# Designing a minibinder for a putative HTH-type transcriptional regulator

The target is a putative HTH-type transcriptional regulator from Actinomadura macrotermitis.

Target sequence: MVGVQDPAERLGFLLWHLSQAFNIRAEHALAPLDLTLAQNSALMVLSAHPGASGAELARRCAVTAPAMGRAVDGLVKRGLVERSPRPGSRRIIGLWITSSGVALAERAQELLESIETEILGGFSPAEREEVRRYMVRLVVGAGVYSLT

Starting binder sequence: MTEREKMQKLLKKYKKIQRKLLKEFVKAPKREEKAYEKLVKIKEKIELVRTYLYFEGVDYEETLKAIKKI

Predicted structure:
Amino acid sequence: MVGVQDPAERLGFLLWHLSQAFNIRAEHALAPLDLTLAQNSALMVLSAHPGASGAELARRCAVTAPAMGRAVDGLVKRGLVERSPRPGSRRIIGLWITSSGVALAERAQELLESIETEILGGFSPAEREEVRRYMVRLVVGAGVYSLT
Amino acid sequence: MTEREKMQKLLKKYKKIQRKLLKEFVKAPKREEKAYEKLVKIKEKIELVRTYLYFEGVDYEETLKAIKKI
Repeated sequence: MVGVQDPAERLGFLLWHLSQAFNIRAEHALAPLDLTLAQNSALMVLSAHPGASGAELARRCAVTAPAMGRAVDGLVKRGLVERSPRPGSRRIIGLWITSSGVALAERAQELLESIETEILGGFSPAEREEVRRYMVRLVVGAGVYSLT
Repeated sequence: MTEREKMQKLLKKYKKIQRKLLKEFVKAPKREEKAYEKLVKIKEKIELVRTYLYFEGVDYEETLKAIKKI
């Protein structure tokens, strides 16, 4: 019977299940920090791109602008992020991770790295490097991530 | 060391610099333009190294040349 492929042969099925497995574990790990997945993504992106606009942050986090706005509002209320004009350009309102935000982002990163290590437990160091390379190329090619 | 191994070490070095610059920036009383420019530049350097490491056919010497221009 030609038609329905084995799930293991379908990239979309594998991506869906891997994402769900990671997200469930990440939500549990972040709950003691009172961080949602979207909020943690925002802190990670703002650590690498301090001063990003709300639109840029939403794109880099792969969430809608309204969802990112709600996530950022919660972070601002907690003093983890601030809204302020960029230095030298008063026309652009930047989003800025604070010292408390950096500390919390580092704590969250440690927890999420444990999950990643568990998922990759059966891989050699060389295989882990290959997975990272291909995953980056996939997300860049899909238009949901930019190296610049 | 291979060219690839040299770039992997450079990535680690730049990431340490980025972390230090970020921590200094968030502790400062003001967001000074020169401090912000350093964060932009270290991010640009990191992205050049990542492009070399993640994509085929990217030239080592041209990558180093581009980094020096930043």

Every structure and outcome here is a computed prediction, not a laboratory measurement.

## Around the target's Pro87

Step 1 makes two changes in helix 2 of the starting binder, Y36K and T51I. Their likely effect is that binding gets much weaker. In the starting design, the binder's Tyr36 rests against the target's Pro87 and Trp96, while its Thr51 only grazes the target's Leu147. The variant cannot be placed on the target with any confidence, so there are no new contacts to compare. An aromatic ring suits the surfaces of proline and tryptophan, and trading it for a flexible, charged lysine is a plausible cause, though T51I may share the blame. The starting design remains the current lead.

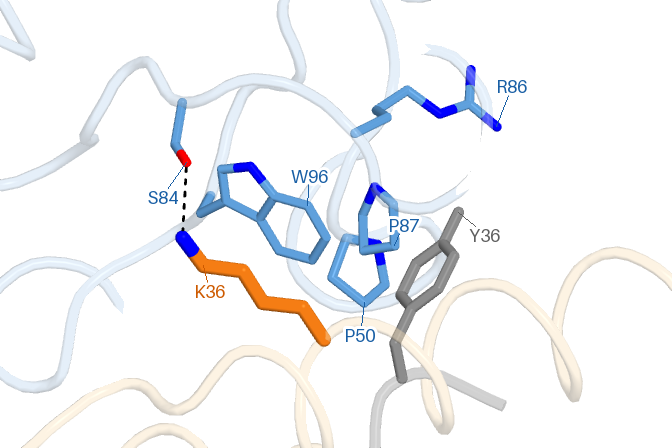
The Y36K change beside the target's Pro50, Ser84, Arg86, Pro87 and Trp96, with the old side chain in gray, the new one in orange and target residues in blue. Only one of the repeated predictions is pictured each time, with dashes for its possible hydrogen bonds; a bond that most other predictions lack is treated as absent in the text.

Step 2 combines E32N, in the loop between the binder's first two helices, with E33N, at the start of helix 2. Judged against the current lead, this variant's predicted hold on the target is looser. The binder's Glu32 brushes the target's Pro87, and Asn32 has no lasting contact. At binder position 33, a light touch on the target's Pro87 and Gly88 becomes closer packing on Pro87. These small shifts do not explain the loss. The removal of two negative charges might matter, but the changes are not tested separately. Neither is kept.

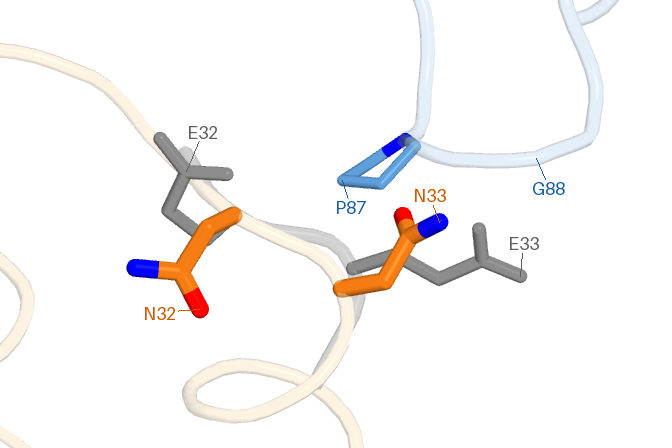
The E32N and E33N changes, shown with the target's Pro87 and Gly88.

Step 3 tries E32D alone. In a word, the prediction is neutral. Aspartate keeps the negative charge on a shorter side chain and skims the target's Pro87 much as glutamate does, which suggests that side-chain length matters little here. The current lead keeps Glu32.

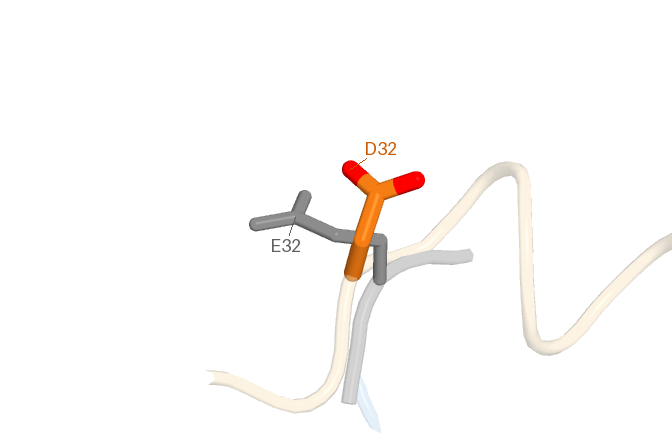
The E32D change, with no target residue near enough to be drawn.

## Along helix 2 and the loop beyond it

Step 4 makes Y54W at the far end of helix 2. The likely effect is that binding gets stronger. The binder's Tyr54 lies against the target's Arg133 and Val136, whereas Trp54 reaches the target's Val136, Val140 and Leu147. The larger ring system may fit this nonpolar patch better. Elsewhere, the binder's Arg4 no longer sits close to the target's Arg133, which could ease repulsion between the positive charges. The variant becomes the current lead.

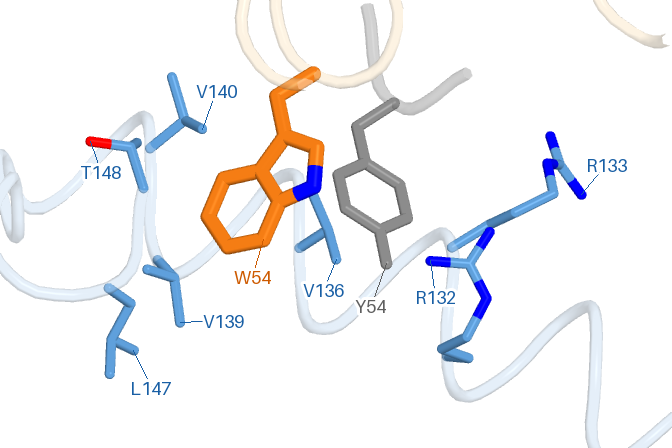
The Y54W change among target residues including Arg133, Val136, Val140 and Leu147.

Step 5 makes K43Q in the middle of helix 2. Compared with the current lead, the variant is predicted to hold the target more firmly. The binder's Lys43 meets the target's His49, and Gln43 keeps that contact while adding the neighboring Ala48. A shorter, uncharged but still polar side chain may settle more closely where this target helix ends. The gain comes even though the binder's Leu22 loses contact with the target's Pro50. Gln43 is carried forward alongside Trp54.

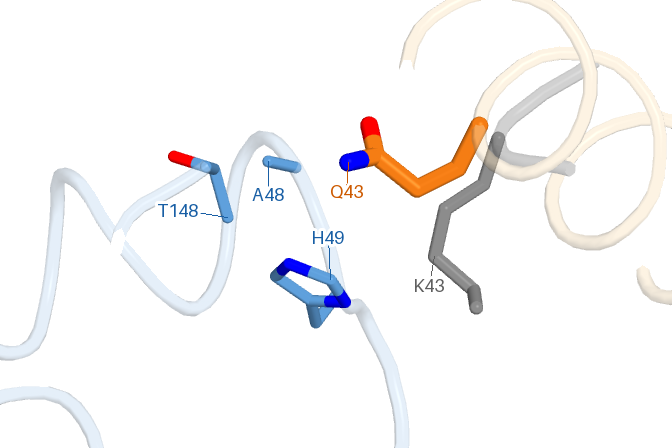
The K43Q change, shown with the target's Ala48, His49 and Thr148.

Step 6 puts tyrosine back with W54Y. The likely effect is that binding gets neither stronger nor weaker. In the current lead, Trp54 lies on the target's Val136 and Val140, and Tyr54 instead meets Val136 and Leu147. The binder's Glu47 gains contact with the target's Thr148, while its Arg4 comes near the like charge of the target's Arg132. The advantage of tryptophan in step 4 does not reappear, so it may depend on the rest of the design. The current lead keeps Trp54.

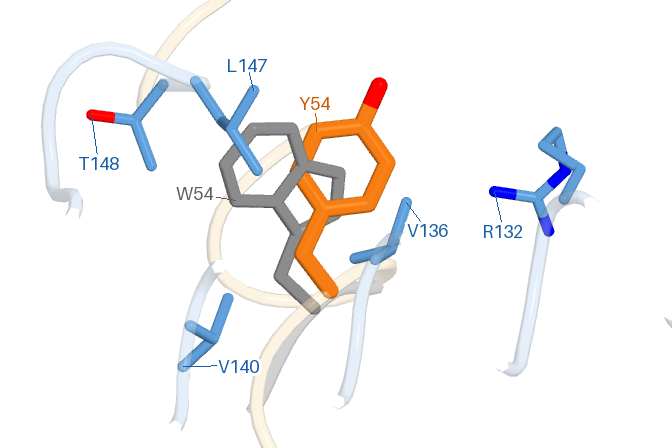
The W54Y change beside the target's Arg132, Val136, Val140, Leu147 and Thr148.

Step 7 pairs E33S with F55Y, in the loop just past helix 2. Summed up in a word, the predicted effect is neutral. The binder's Glu33 sits against the target's Pro87 in the current lead, while the smaller Ser33 only brushes Pro87 and Gly88. The binder's Phe55 contacts the target's Val140 and Tyr145, and Tyr55 retains only Val140. The binder's Glu47 again picks up the target's Thr148. The lost contacts may be minor, or offset by the new one. Neither change is kept.

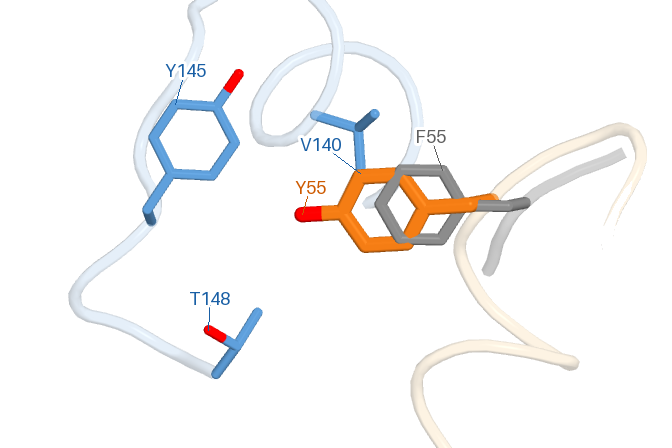
The F55Y change, shown with the target's Val140, Tyr145 and Thr148.

## The surfaces around the target's Trp96, His49 and Val102

Step 8 makes R31P in the loop between helices 1 and 2. Judged against the current lead, the variant's modelled hold on the target is far looser. The binder's Arg31 forms a salt bridge with the target's Glu82 and lies against its Trp96. Pro31 still touches Trp96 and adds the target's Pro87, but it has no charge to pair with Glu82. The missing salt bridge is a likely cause, and proline's constraint on the loop backbone may contribute. Arg31 stays.

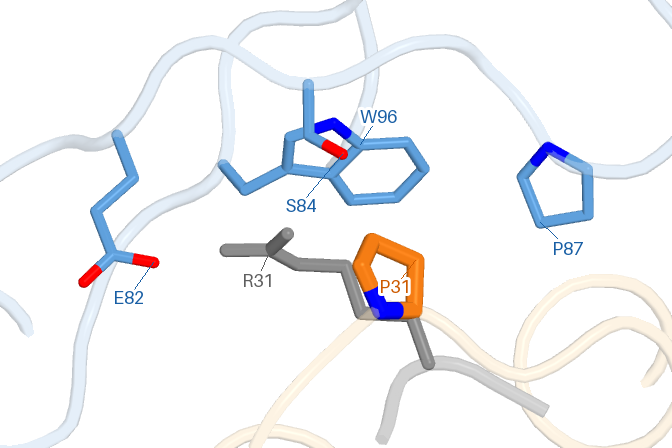
The R31P change beside the target's Glu82, Ser84, Pro87 and Trp96.

Step 9 combines E33T and Q43F, both in helix 2. The predicted outcome, in a word, is worse. The binder's Thr33 only grazes the target's Pro87 and Gly88, where Glu33 rests on Pro87. The binder's Phe43 keeps the target's His49 but loses Ala48, whose backbone now forms a hydrogen bond with the binder's Gln18. A bulky ring may fit this site less well than glutamine, although the pairing prevents assigning the loss to either change. Both are dropped.

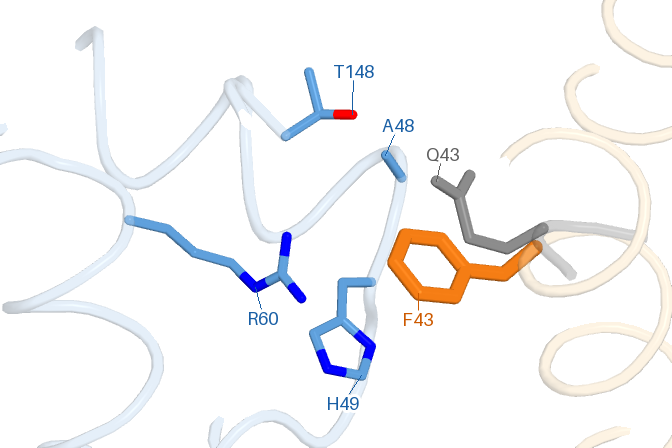
The Q43F change, shown with the target's Ala48, His49, Arg60 and Thr148.

Step 10 combines K23W, in helix 1, with E33D. The expected effect is that binding gets stronger. The binder's Lys23 makes a salt bridge with the target's Glu106. Trp23 gives this up but spreads across the target's Ser99, Val102, Ala103 and Glu106, and forms a hydrogen bond with Glu106. Tryptophan can cover a broad helical face while offering its ring NH to an acidic neighbor. The binder's Asp33 makes only slight contact with the target's Pro87, less than Glu33 does. The contacts point toward Trp23, but this step alone cannot separate the changes. Both enter the current lead.

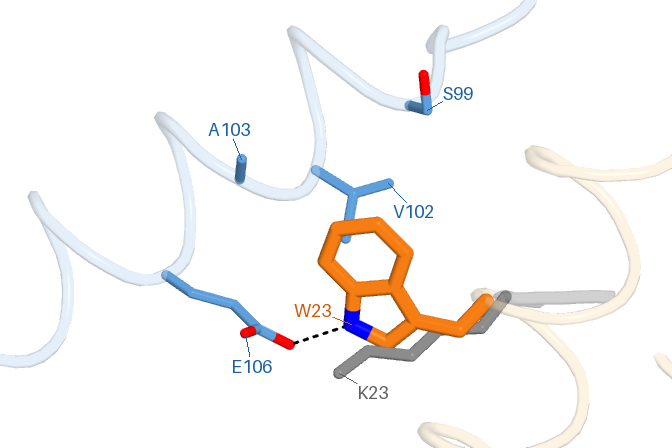
The K23W change beside the target's Ser99, Val102, Ala103 and Glu106.

Step 11 tries R31P in this updated design. Set against the current lead, the variant's predicted grip is looser. Here the binder's Arg31 pairs with the target's Glu82, hydrogen-bonds to Ser84 and rests on Trp96, while Pro31 holds no stable contact. Farther away, the binder's Arg4 gains a salt bridge with the target's Glu129, and its Phe55 trades the target's Tyr145 for Val136. These shifts apparently cannot replace the charge, hydrogen bonding and packing that arginine supplies together. The change is not kept.

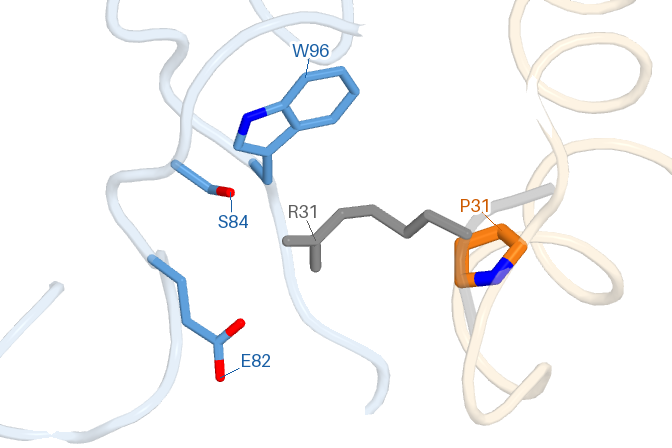
The R31P change, shown with the target's Glu82, Ser84 and Trp96.

Step 12 makes Q43L in helix 2. In a word, the modelled result is worse. The binder's Leu43 touches the target's His49 but lacks glutamine's contact with Ala48, as do lysine and phenylalanine. Packing is also lost between the binder's Tyr36 and the target's Pro87, and between the binder's Leu39 and the target's Pro50. The binder's Gln18 and Tyr36 gain hydrogen bonds to the target backbone at Ser47 and Pro50, respectively, which seem not to compensate. Gln43 stays.

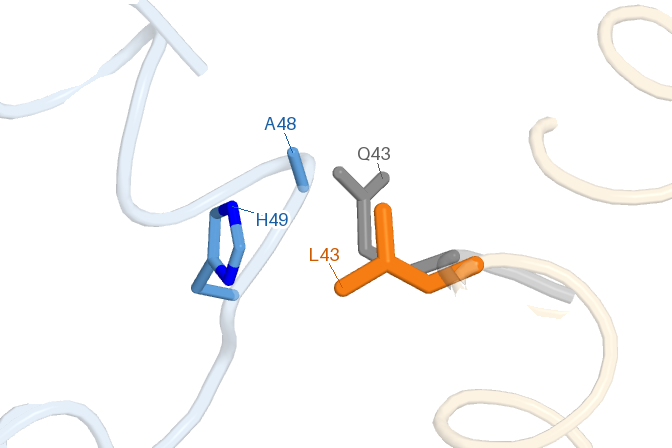
The Q43L change beside the target's Ala48 and His49.

## The rim of the interface

Step 13 restores glutamate at the start of helix 2 with D33E. Binding is likely to get neither stronger nor weaker. The binder's Glu33 sits more fully against the target's Pro87 than Asp33 does. The binder's Arg4 gains a salt bridge with the target's Glu129, its Trp54 reaches the target's Arg132, and its Phe55 exchanges the target's Tyr145 for Val136. Because this variant retains Trp23 without Asp33 and fares about as well, the gain in step 10 can be attributed to K23W. The current lead keeps Asp33.

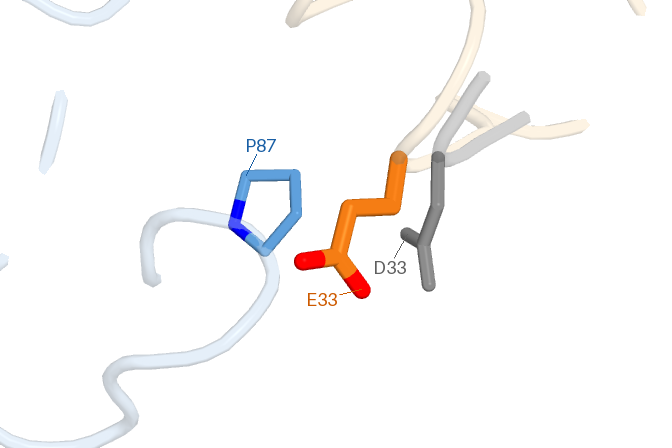
The D33E change, shown with the target's Pro87.

Step 14 makes Q8N, early in helix 1. Judged against the current lead, the variant's computed hold is neither firmer nor looser. The binder's Gln8 only just reaches the target's Glu129, and the shorter Asn8 has no persistent contact. So marginal a touch probably contributes little. Gln8 stays.

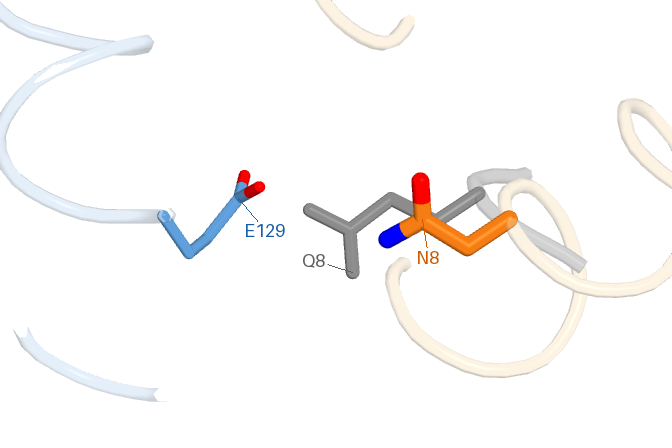
The Q8N change, shown with the target's Glu129.

## The connecting loop and the face of helix 2

Step 15 combines R31P with W54Y. The one-word summary of the prediction is worse. The binder's Pro31 loses arginine's contacts with the target's Glu82, Ser84 and Trp96. Its Tyr54 keeps the target's Val136 but gives up Val140 and Leu147, and its Arg4 approaches the like charge of the target's Arg132. R31P alone is already unfavorable in this same design, so the result says little about Tyr54. Neither change is kept.

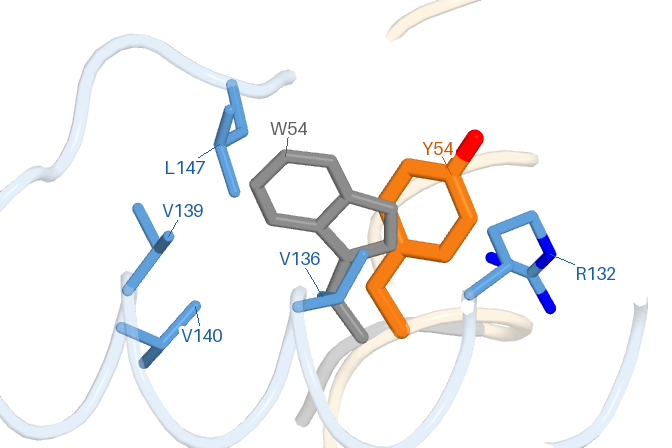
The W54Y change beside the target's Arg132, Val136, Val139, Val140 and Leu147.

Step 16 returns lysine to helix 2 with Q43K. The likely effect is that binding gets weaker. The binder's Lys43 retains the target's His49 but loses Ala48, and its Arg4 again comes near the target's Arg132. This mirrors step 5 and supports the inference that glutamine's fit against both target residues is what matters at position 43. The current lead keeps Gln43.

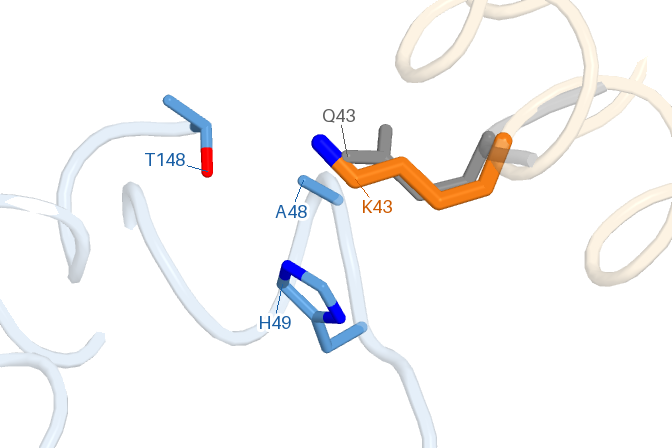
The Q43K change, shown with the target's Ala48, His49 and Thr148.

## The whole interface

The best design overall comes from step 10 and carries K23W, E33D, K43Q and Y54W. It is predicted to bind far better than the starting design, and its interface is modelled with confidence.

Final binder sequence: MTEREKMQKLLKKYKKIQRKLLWEFVKAPKREDKAYEKLVKIQEKIELVRTYLWFEGVDYEETLKAIKKI

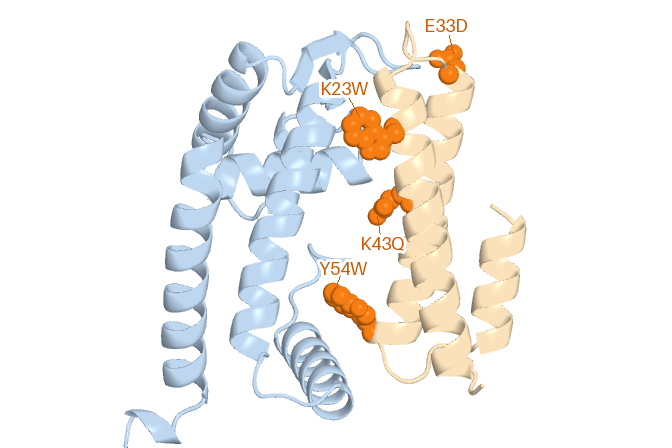
The final complex, with the target in pale blue, the binder in pale orange and the side chains that differ from the start as orange spheres.

The predictions favor tryptophan at binder position 23, covering the target's helical face from Ser99 to Glu106, and arginine at position 31, engaging the target's Glu82, Ser84 and Trp96. At position 43 they favor glutamine, an uncharged polar side chain that meets both Ala48 and His49 of the target. At position 54, an aromatic ring lies on the patch around the target's Val136, with tryptophan ahead of tyrosine in one setting and level in another. The binder's Tyr36 also looks worth keeping, though it is replaced only alongside another change.

The binder's nonpolar Leu22, Phe25, Val26 and Leu39 add packing, and its Arg19 forms a salt bridge with the target's Glu106, but none of these is varied. Conservative swaps at binder positions 8, 32 and 33 make little predicted difference, as does F55Y paired with E33S.

The predictions argue against proline at binder position 31 and lysine or leucine at position 43. They also disfavor Y36K with T51I, E32N with E33N, and E33T with Q43F, with the evidence in each case applying to the pair.